# Designing a nanobody against nitrogen regulatory protein P-II 1

The target was nitrogen regulatory protein P-II 1 from *Aeriscardovia aeriphila*.

Target sequence: MKIVTAVIKPECLDACKTALAQAGVRGMTLTSVSGFGQEVGHSEVYRGARYNSDLITRVRIDVVSADEDADTLVNVLVEAAKTGNDGDGFIWVAPLDRVVRINTGDENEAAL

Starting nanobody, numbered sequentially like the target: EVQLVESGGGLVQAGGSLRLSCVASGIIDDKSALAWYRQPPGNERDWVATILSKGAAYADSVKGRFTVSRDNAKNTLYLQMNSLEPEDTATYYCWDHRRRIWGQGTLVTVSS

The predicted pose of the binder on its target:
Amino acid sequence: MKIVTAVIKPECLDACKTALAQAGVRGMTLTSVSGFGQEVGHSEVYRGARYNSDLITRVRIDVVSADEDADTLVNVLVEAAKTGNDGDGFIWVAPLDRVVRINTGDENEAAL
Amino acid sequence: EVQLVESGGGLVQAGGSLRLSCVASGIIDDKSALAWYRQPPGNERDWVATILSKGAAYADSVKGRFTVSRDNAKNTLYLQMNSLEPEDTATYYCWDHRRRIWGQGTLVTVSS
């Protein structure tokens, strides 16, 4: 089992949700996050001093998948979230030891 | 390179059934998410169904009526369409998410 995680621009969320659904994904977890990256920070002035804000708002998408499907989901997410500009985000894949569907007790691939 | 060829389209009365086939010229394996899309006359291409290594997903408009399946030994993707409605009239295409290739399409016409 794998977890596929993407941190993307908020404006790409609808495209990513649609693309994942059309690739056969029936569920995902969404988390609002703040990040730091290559995007140029904002300059702000407070009490006569200049400050930079490097934190930016992003959306984290988590999808549990079978091992065989993870590469396809990465490619689907890259296509849906790509703008070509700084701050398009990252995708990573990590192994999962155990997945359980709460209502049925189904485990691993059966839980999907 | 892999090519996809759809077949099984035709004219059918409302309430009828058809089974579409999509034959690949190369090996289809469990790492490919394979999908059916359809394009109604004069409209955009809509997602119908996707089969993953484990399980399948369906557009709301076809749930309970259509079933997607695959036979990897025959390099073939199937779409069983039951309880057909005139709104199901379209050219049906198969799609390989991994290789990003389309089939040529097969026309389904559902008369009232």
């Amino acid at each position: 089992m794998k977890i596929v995680t993407a941190v993307i621009k908020p404006e790409c969320l609808d495209a990513c949700k649609t693309a994942l659904a059309q690739a056969g994904v029936r569920g995902m977890t969404l988390t609002s996050v703040s990040g730091f990256g290559q995007e140029v920070g904002h300059s702000e002035v407070y009490r006569g001093a200049r400050y930079n804000s490097d934190l930016i708002t992003r959306v984290r998408i988590d999808v549990v998948s079978a091992d065989e499907d993870a590469d396809t989901l990465v490619n689907v997410l890259v296509e849906a979230a790509k703008t070509g500009n700084d701050g398009d985000g990252f995708i990573w894949v990590a192994p999962l030891d155990r997945v359980v569907r709460i209502n049925t007790g189904d485990e691993n691939e059966a839980a999907l | 390179e892999v090519q996809l060829v759809e077949s099984g389209g035709g004219l059918v009365q409302a309430g009828g059934s058809l089974r579409l086939s999509c034959v690949a010229s190369g090996i289809i394996d469990d790492k490919s998410a394979l999908a059916w899309y359809r394009q109604p006359p004069g409209n955009e291409r809509d997602w119908v169904a996707t089969i993953l290594s484990k399980g399948a997903a369906y557009a709301d408009s076809v749930k309970g009526r259509f079933t997607v399946s695959r036979d990897n030994a025959k390099n073939t993707l199937y779409l069983q369409m039951n309880s057909l409605e005139p709104e199901d009239t379209a050219t049906y295409y198969c799609w390989d998410h991994r290789r990003r290739i389309w089939g040529q399409g097969t026309l389904v016409t559902v008369s009232s």

Every structure and binding outcome described here was computed, and nothing was measured.

## Trial 1: L52N + K54R

The binder was changed by L52N + K54R, and predicted binding was impaired. In CDR2, L52 had rested against target G24 and D69, whereas the polar N52 only grazed target A23 and G24. R54 lay against target L112 instead of E109. Binder T50 gained contact with target Q22, but both T50 and binder A57 lost G24. Looser packing around that glycine may explain the loss. The starting design remained the template, the best design so far.

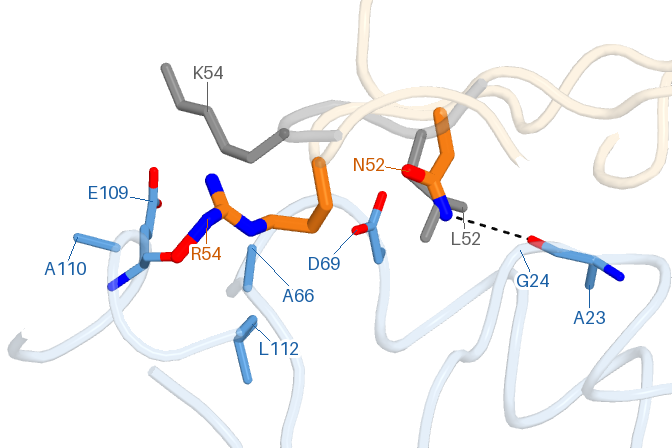
L52N + K54R near target G24, D69, E109 and L112, with old side chains gray, new ones orange and target residues blue. In every panel, a dashed line is a polar contact in that particular model; some don't hold up in repeat predictions, and the text doesn't count them.

## Trial 2: L52K + K54Y

Introduced into the template, L52K + K54Y produced no net change in predicted binding. The binder shifted on the target. K52 formed a salt bridge with target D69, while Y54 hydrogen-bonded to target G24 and R26 and touched L112. Binder K31 gained salt bridges with target E68 and E109 but lost its hydrogen bond to T72, and binder W47 lost its bond to target Q22. Gains and losses apparently cancelled, and the template stayed.

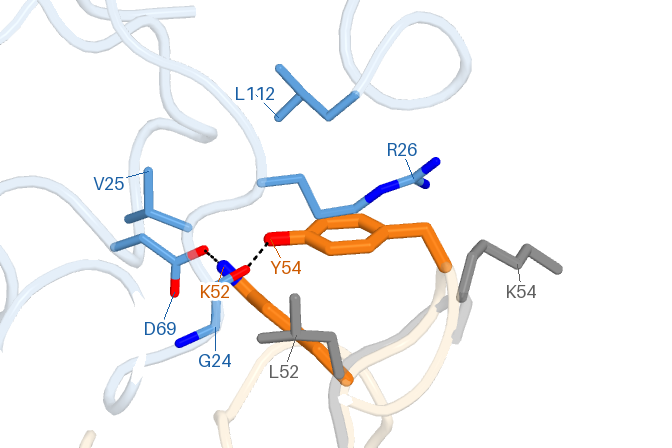
L52K + K54Y near target G24, R26, D69 and L112, with the old binder superimposed on the new arrangement.

## Trial 3: K54G + A57L

The outcome of K54G + A57L was a large predicted loss of binding. No reliable complex emerged, so the new contacts were unknown. Glycine removed the side chain that had met target E109, and leucine added bulk where the small CDR2 residue A57 had fitted against target G24. Either could have been responsible, and neither was kept.

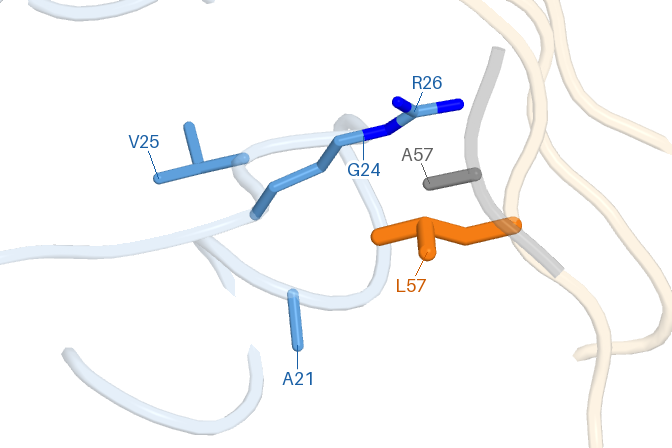
A57L beside target A21, G24, V25 and R26.

## Trial 4: L52Y + H97I

The variant L52Y + H97I had far lower predicted affinity than the template and was dropped. Its position on the target was uncertain. In CDR3, H97 had hydrogen-bonded to the backbone of target Q22 and touched A23, and an isoleucine side chain cannot make that bond. Tyrosine may also have crowded the space L52 had filled.

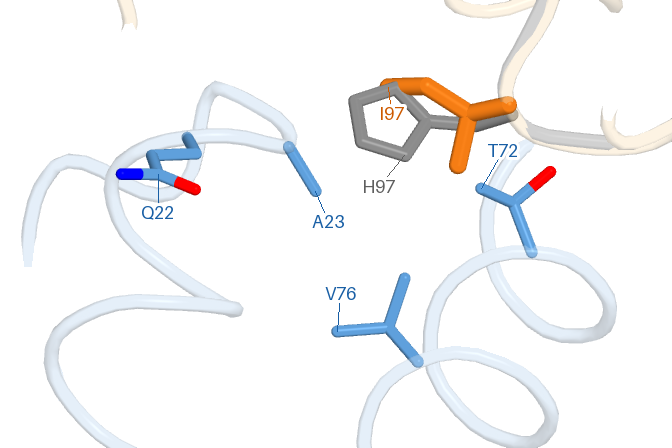
H97I beside target Q22, A23, T72 and V76.

## Trial 5: L52V + H97L

Following L52V + H97L, the binder was predicted to bind much more weakly. Again no dependable complex was obtained. Leucine, like isoleucine, could not replace the histidine's hydrogen bond, and the shorter valine may have fallen short of target G24 and D69. The two effects could not be separated, and both swaps were discarded.

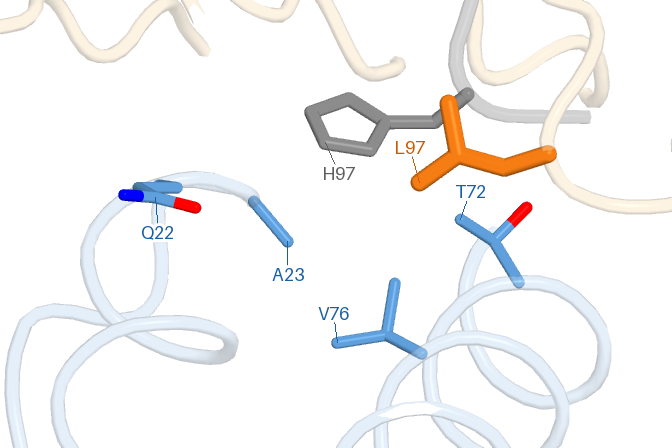
H97L beside target Q22, A23, T72 and V76.

## Trial 6: L52F

L52F alone made the binder far inferior to the template in predicted binding. The variant could not be placed with confidence and was set aside. Since phenylalanine is also hydrophobic, the site beside target G24 and D69 probably depended on leucine's size and shape as well as its nonpolar character.

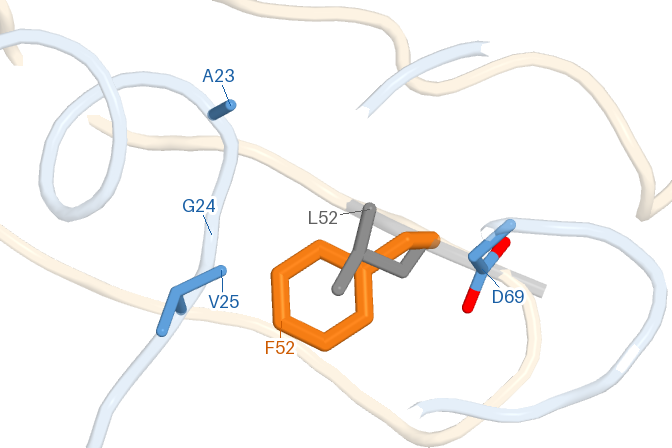
L52F near target A23, G24, V25 and D69, with the variant superimposed on the earlier design's arrangement.

## Trial 7: D30E + L52R

The binder was changed by D30E + L52R, and predicted binding declined. In CDR1, D30 had only brushed target E68 and D69, and glutamate kept a negative charge near these acids. Arginine might in principle have paired with D69, but no trustworthy complex supported this, and it replaced the well-fitting leucine. The template was unchanged.

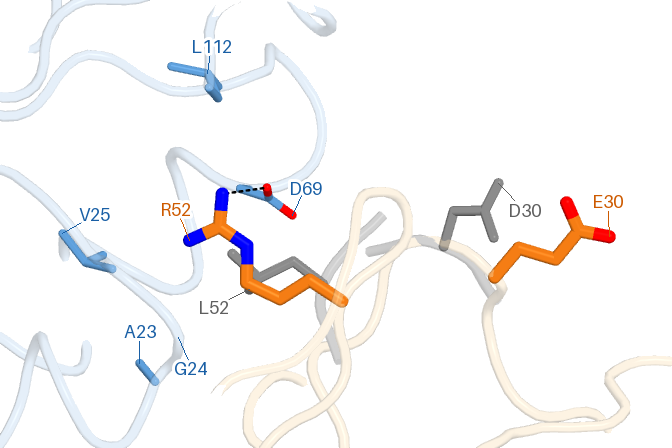
D30E + L52R, shown with target A23, G24, V25, D69 and L112.

## Trial 8: R98Y

Introduced into the template, R98Y produced a predicted gain in binding. In CDR3, R98 had scarcely reached target T72. Y98 lay against the helical target residues D71, T72 and N75, with a backbone hydrogen bond to N75, and binder K31 gained a salt bridge with D71. A broad, rigid ring probably covered this helix better than a flexible arginine. The variant became the template.

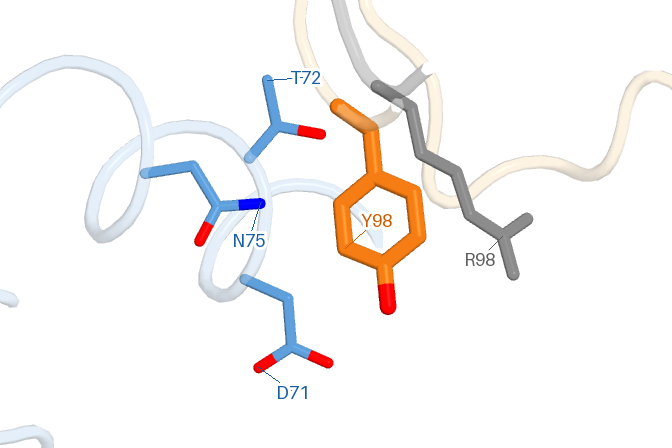
R98Y beside target D71, T72 and N75.

## Trial 9: S53R

The outcome of S53R was a severe predicted loss of binding. In CDR2, S53 had touched target E68 and hydrogen-bonded to D69 through both backbone and side chain. Arginine's charge suited these acids, yet no credible complex formed. The position probably needed a short hydroxyl group at close range, and serine was retained.

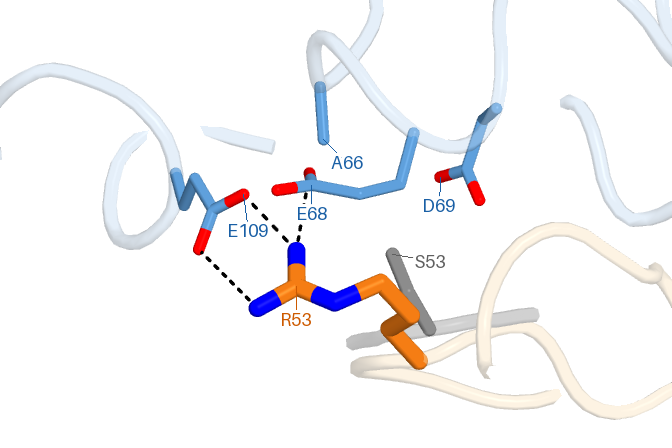
S53R beside target A66, E68, D69 and E109.

## Trial 10: A33V + G55S

The variant A33V + G55S had higher predicted affinity and became the template. In CDR1, A33 had hardly touched target A23 and T72, whereas V33 sat against T72. In CDR2, G55 had made no lasting contact, and S55 just reached target R26. Binder Y37 also gained packing against target Q22. Valine plausibly filled a small gap, although neither swap was tested alone.

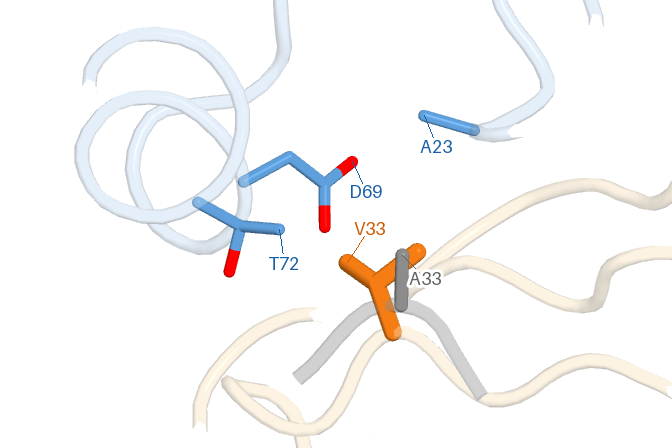
A33V beside target A23, D69 and T72.

## Trial 11: A57S + H97F

Following A57S + H97F, the binder was expected to bind far more weakly. S57 lost the contact that alanine had made with target G24. F97 lay against target A23 and T72 but lacked histidine's hydrogen bond to the Q22 backbone. As in trials 4 and 5, losing that bond accompanied a large decline, though always alongside a second swap. The template stayed.

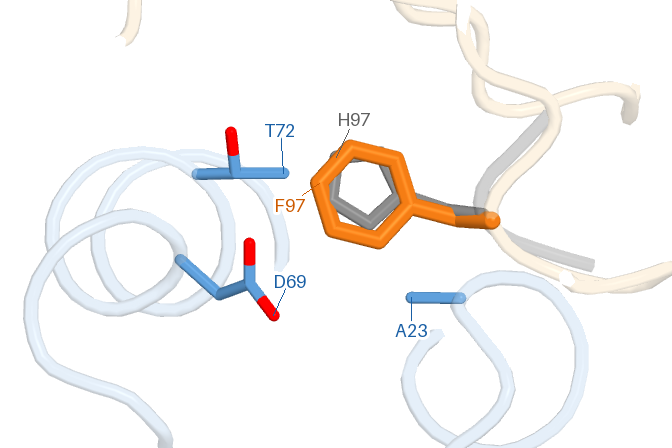
H97F near target A23, D69 and T72, with the old binder superimposed on the new arrangement.

## Trial 12: L52V + S55R

In predicted binding, L52V + S55R left the binder far inferior to the template. No convincing complex was found, and the pair was dropped. Valine shortened the side chain that met target G24 and D69, as in trial 5, while arginine put a positive charge near target R26. This trial alone could not distinguish their effects.

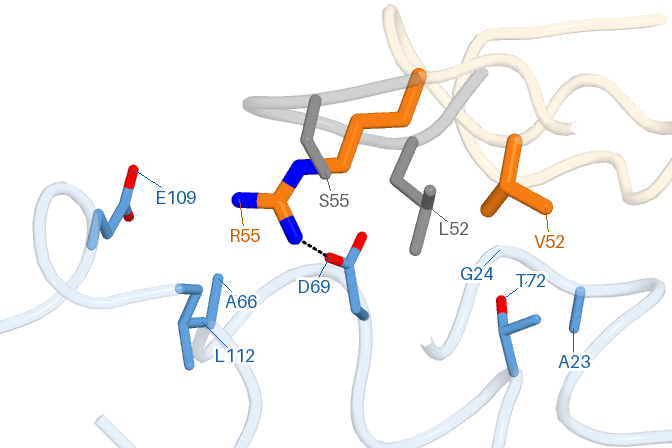
L52V + S55R, shown with target A23, G24, D69, E109 and L112.

## Trial 13: L52K

The binder was changed by L52K, and predicted binding was severely impaired. The complex was too uncertain to show whether lysine still paired with target D69. Its tolerance in trial 2 may have depended on K54Y and the shifted arrangement, although the template had also changed since then. Leucine was retained.

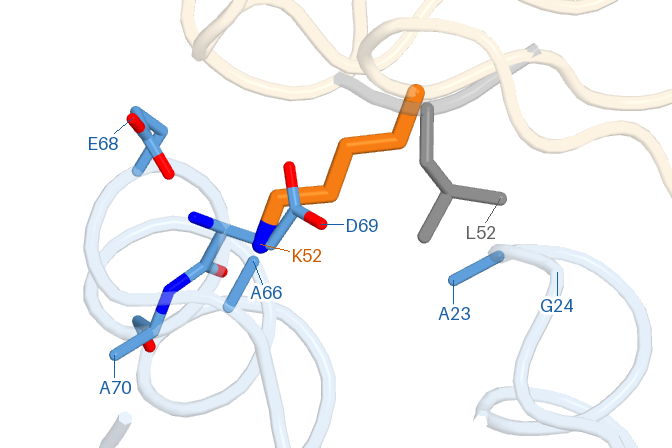
L52K near target A23, G24, E68 and D69, with the variant superimposed on the earlier design's arrangement.

## Trial 14: S32F + S55R

Introduced into the template, S32F + S55R produced a gain in predicted binding and was carried forward. In CDR1, S32 had made no steady contact, and F32 only skimmed target T72. R55 hydrogen-bonded to the backbone of target G24 and lay along R26, despite their like charges. Binder H97 also gained contact with target V76.

The contacts suggested a larger role for R55, but neither swap was isolated. Arginine's acceptance here also made L52V the likelier cause of the loss in trial 12.

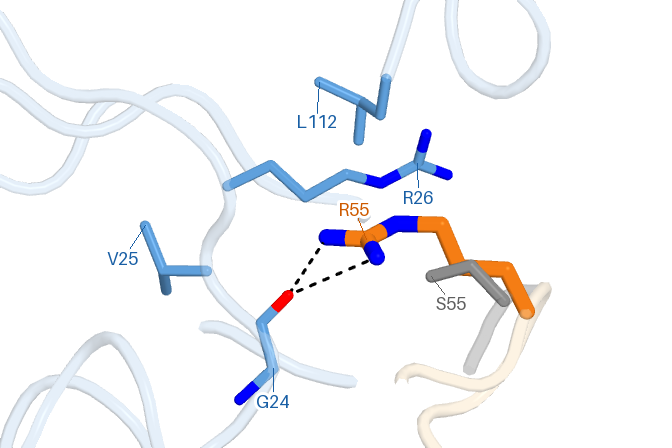
S55R beside target G24, V25, R26 and L112.

## Trial 15: V33W + S53N

The outcome of V33W + S53N was a steep predicted loss of binding, and both swaps were discarded. No reliable complex remained to inspect. V33 had nestled against target D69 and T72, where tryptophan was probably too large. Asparagine can form hydrogen bonds, but may not have matched serine's geometry at target D69.

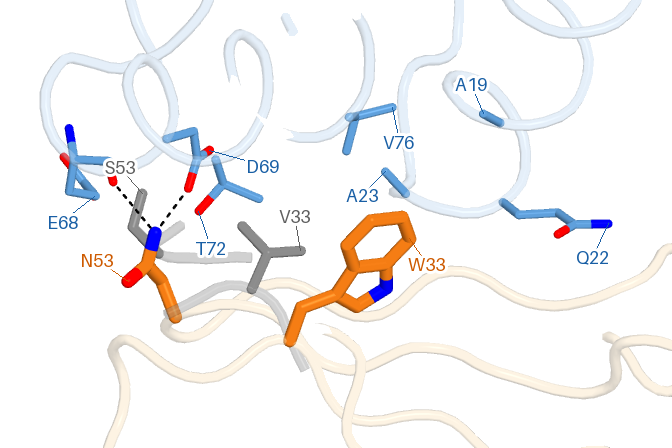
V33W + S53N, shown with target Q22, A23, E68, D69 and T72.

## Trial 16: R55F + Y98R

The variant R55F + Y98R had much lower predicted affinity and was not kept. Its placement was unresolved. Phenylalanine could not supply arginine's hydrogen bond to target G24, and Y98R removed the ring covering target D71, T72 and N75. That reversal undid the gain of trial 8, so the decline could not be assigned to position 55 alone.

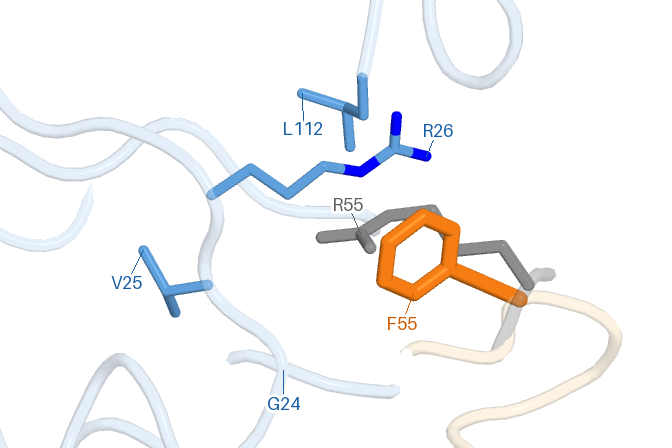
R55F near target G24, V25, R26 and L112, with the variant superimposed on the earlier design's arrangement.

## Trial 17: R55P

Following R55P, the binder was predicted to bind much more weakly, and the template stayed. No well-defined complex was obtained. Proline removed the side chain that had engaged target G24 and R26. Because earlier templates had managed with glycine or serine here, proline's rigid backbone may also have distorted CDR2.

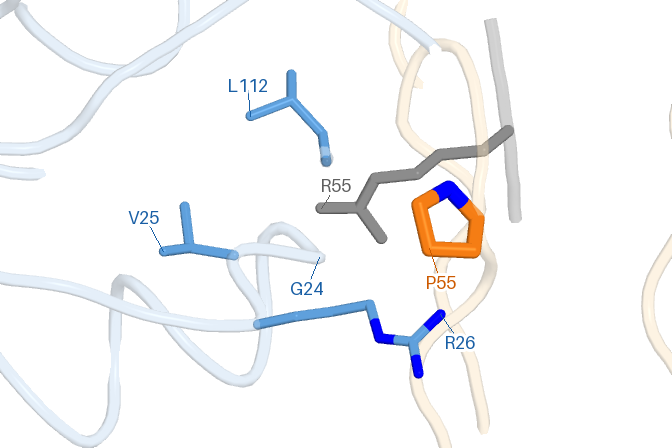
R55P beside target G24, V25, R26 and L112.

## The final design and what the target favors

The best design came from trial 14 and carried S32F + A33V + G55R + R98Y relative to the start. Its predicted binding was far better than the starting design's, and its interface was modelled with confidence.

Final sequence: EVQLVESGGGLVQAGGSLRLSCVASGIIDDKFVLAWYRQPPGNERDWVATILSKRAAYADSVKGRFTVSRDNAKNTLYLQMNSLEPEDTATYYCWDHYRRIWGQGTLVTVSS

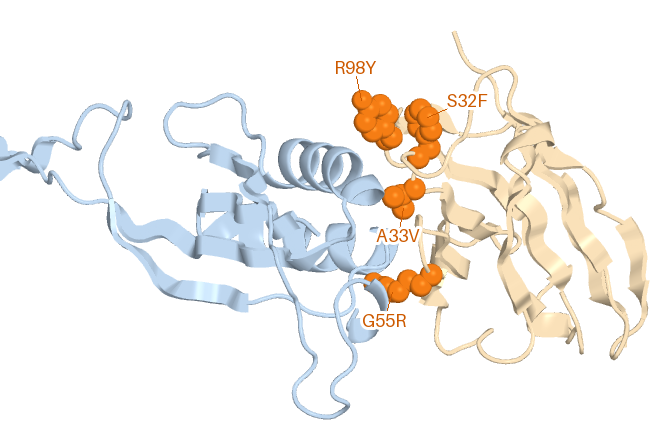
The final complex, with the target pale blue, the binder pale orange and side chains that differ from the start as orange spheres.

The predictions favored hydrogen bonds and close packing around target Q22 to G24, where a helix gave way to a loop. Binder Y37 bonded to Q22, binder W47, T50 and H97 to its backbone, and binder R55 to the G24 backbone. Leucine at binder position 52 and alanine at 57 covered G24. No replacement for L52 improved predicted binding.

Along target E68 to E79, the predictions favored a small hydroxyl at binder position 53 for D69, a modest hydrophobe at 33 against T72, and tyrosine at 98 across D71, T72 and N75. Binder K31 added a backbone hydrogen bond to T72, while binder K54 and R100 formed salt bridges with target E68 and E79.

The predictions argued against proline at binder position 55 and against aromatic or charged replacements for L52. Less directly, they disfavored nonpolar residues at 97 and added bulk at 33 beyond valine or at 57. Charge alone was a poor guide: arginine was disfavored at 53 beside the target's acids, yet accommodated at 55 beside target R26, where it could make a backbone hydrogen bond.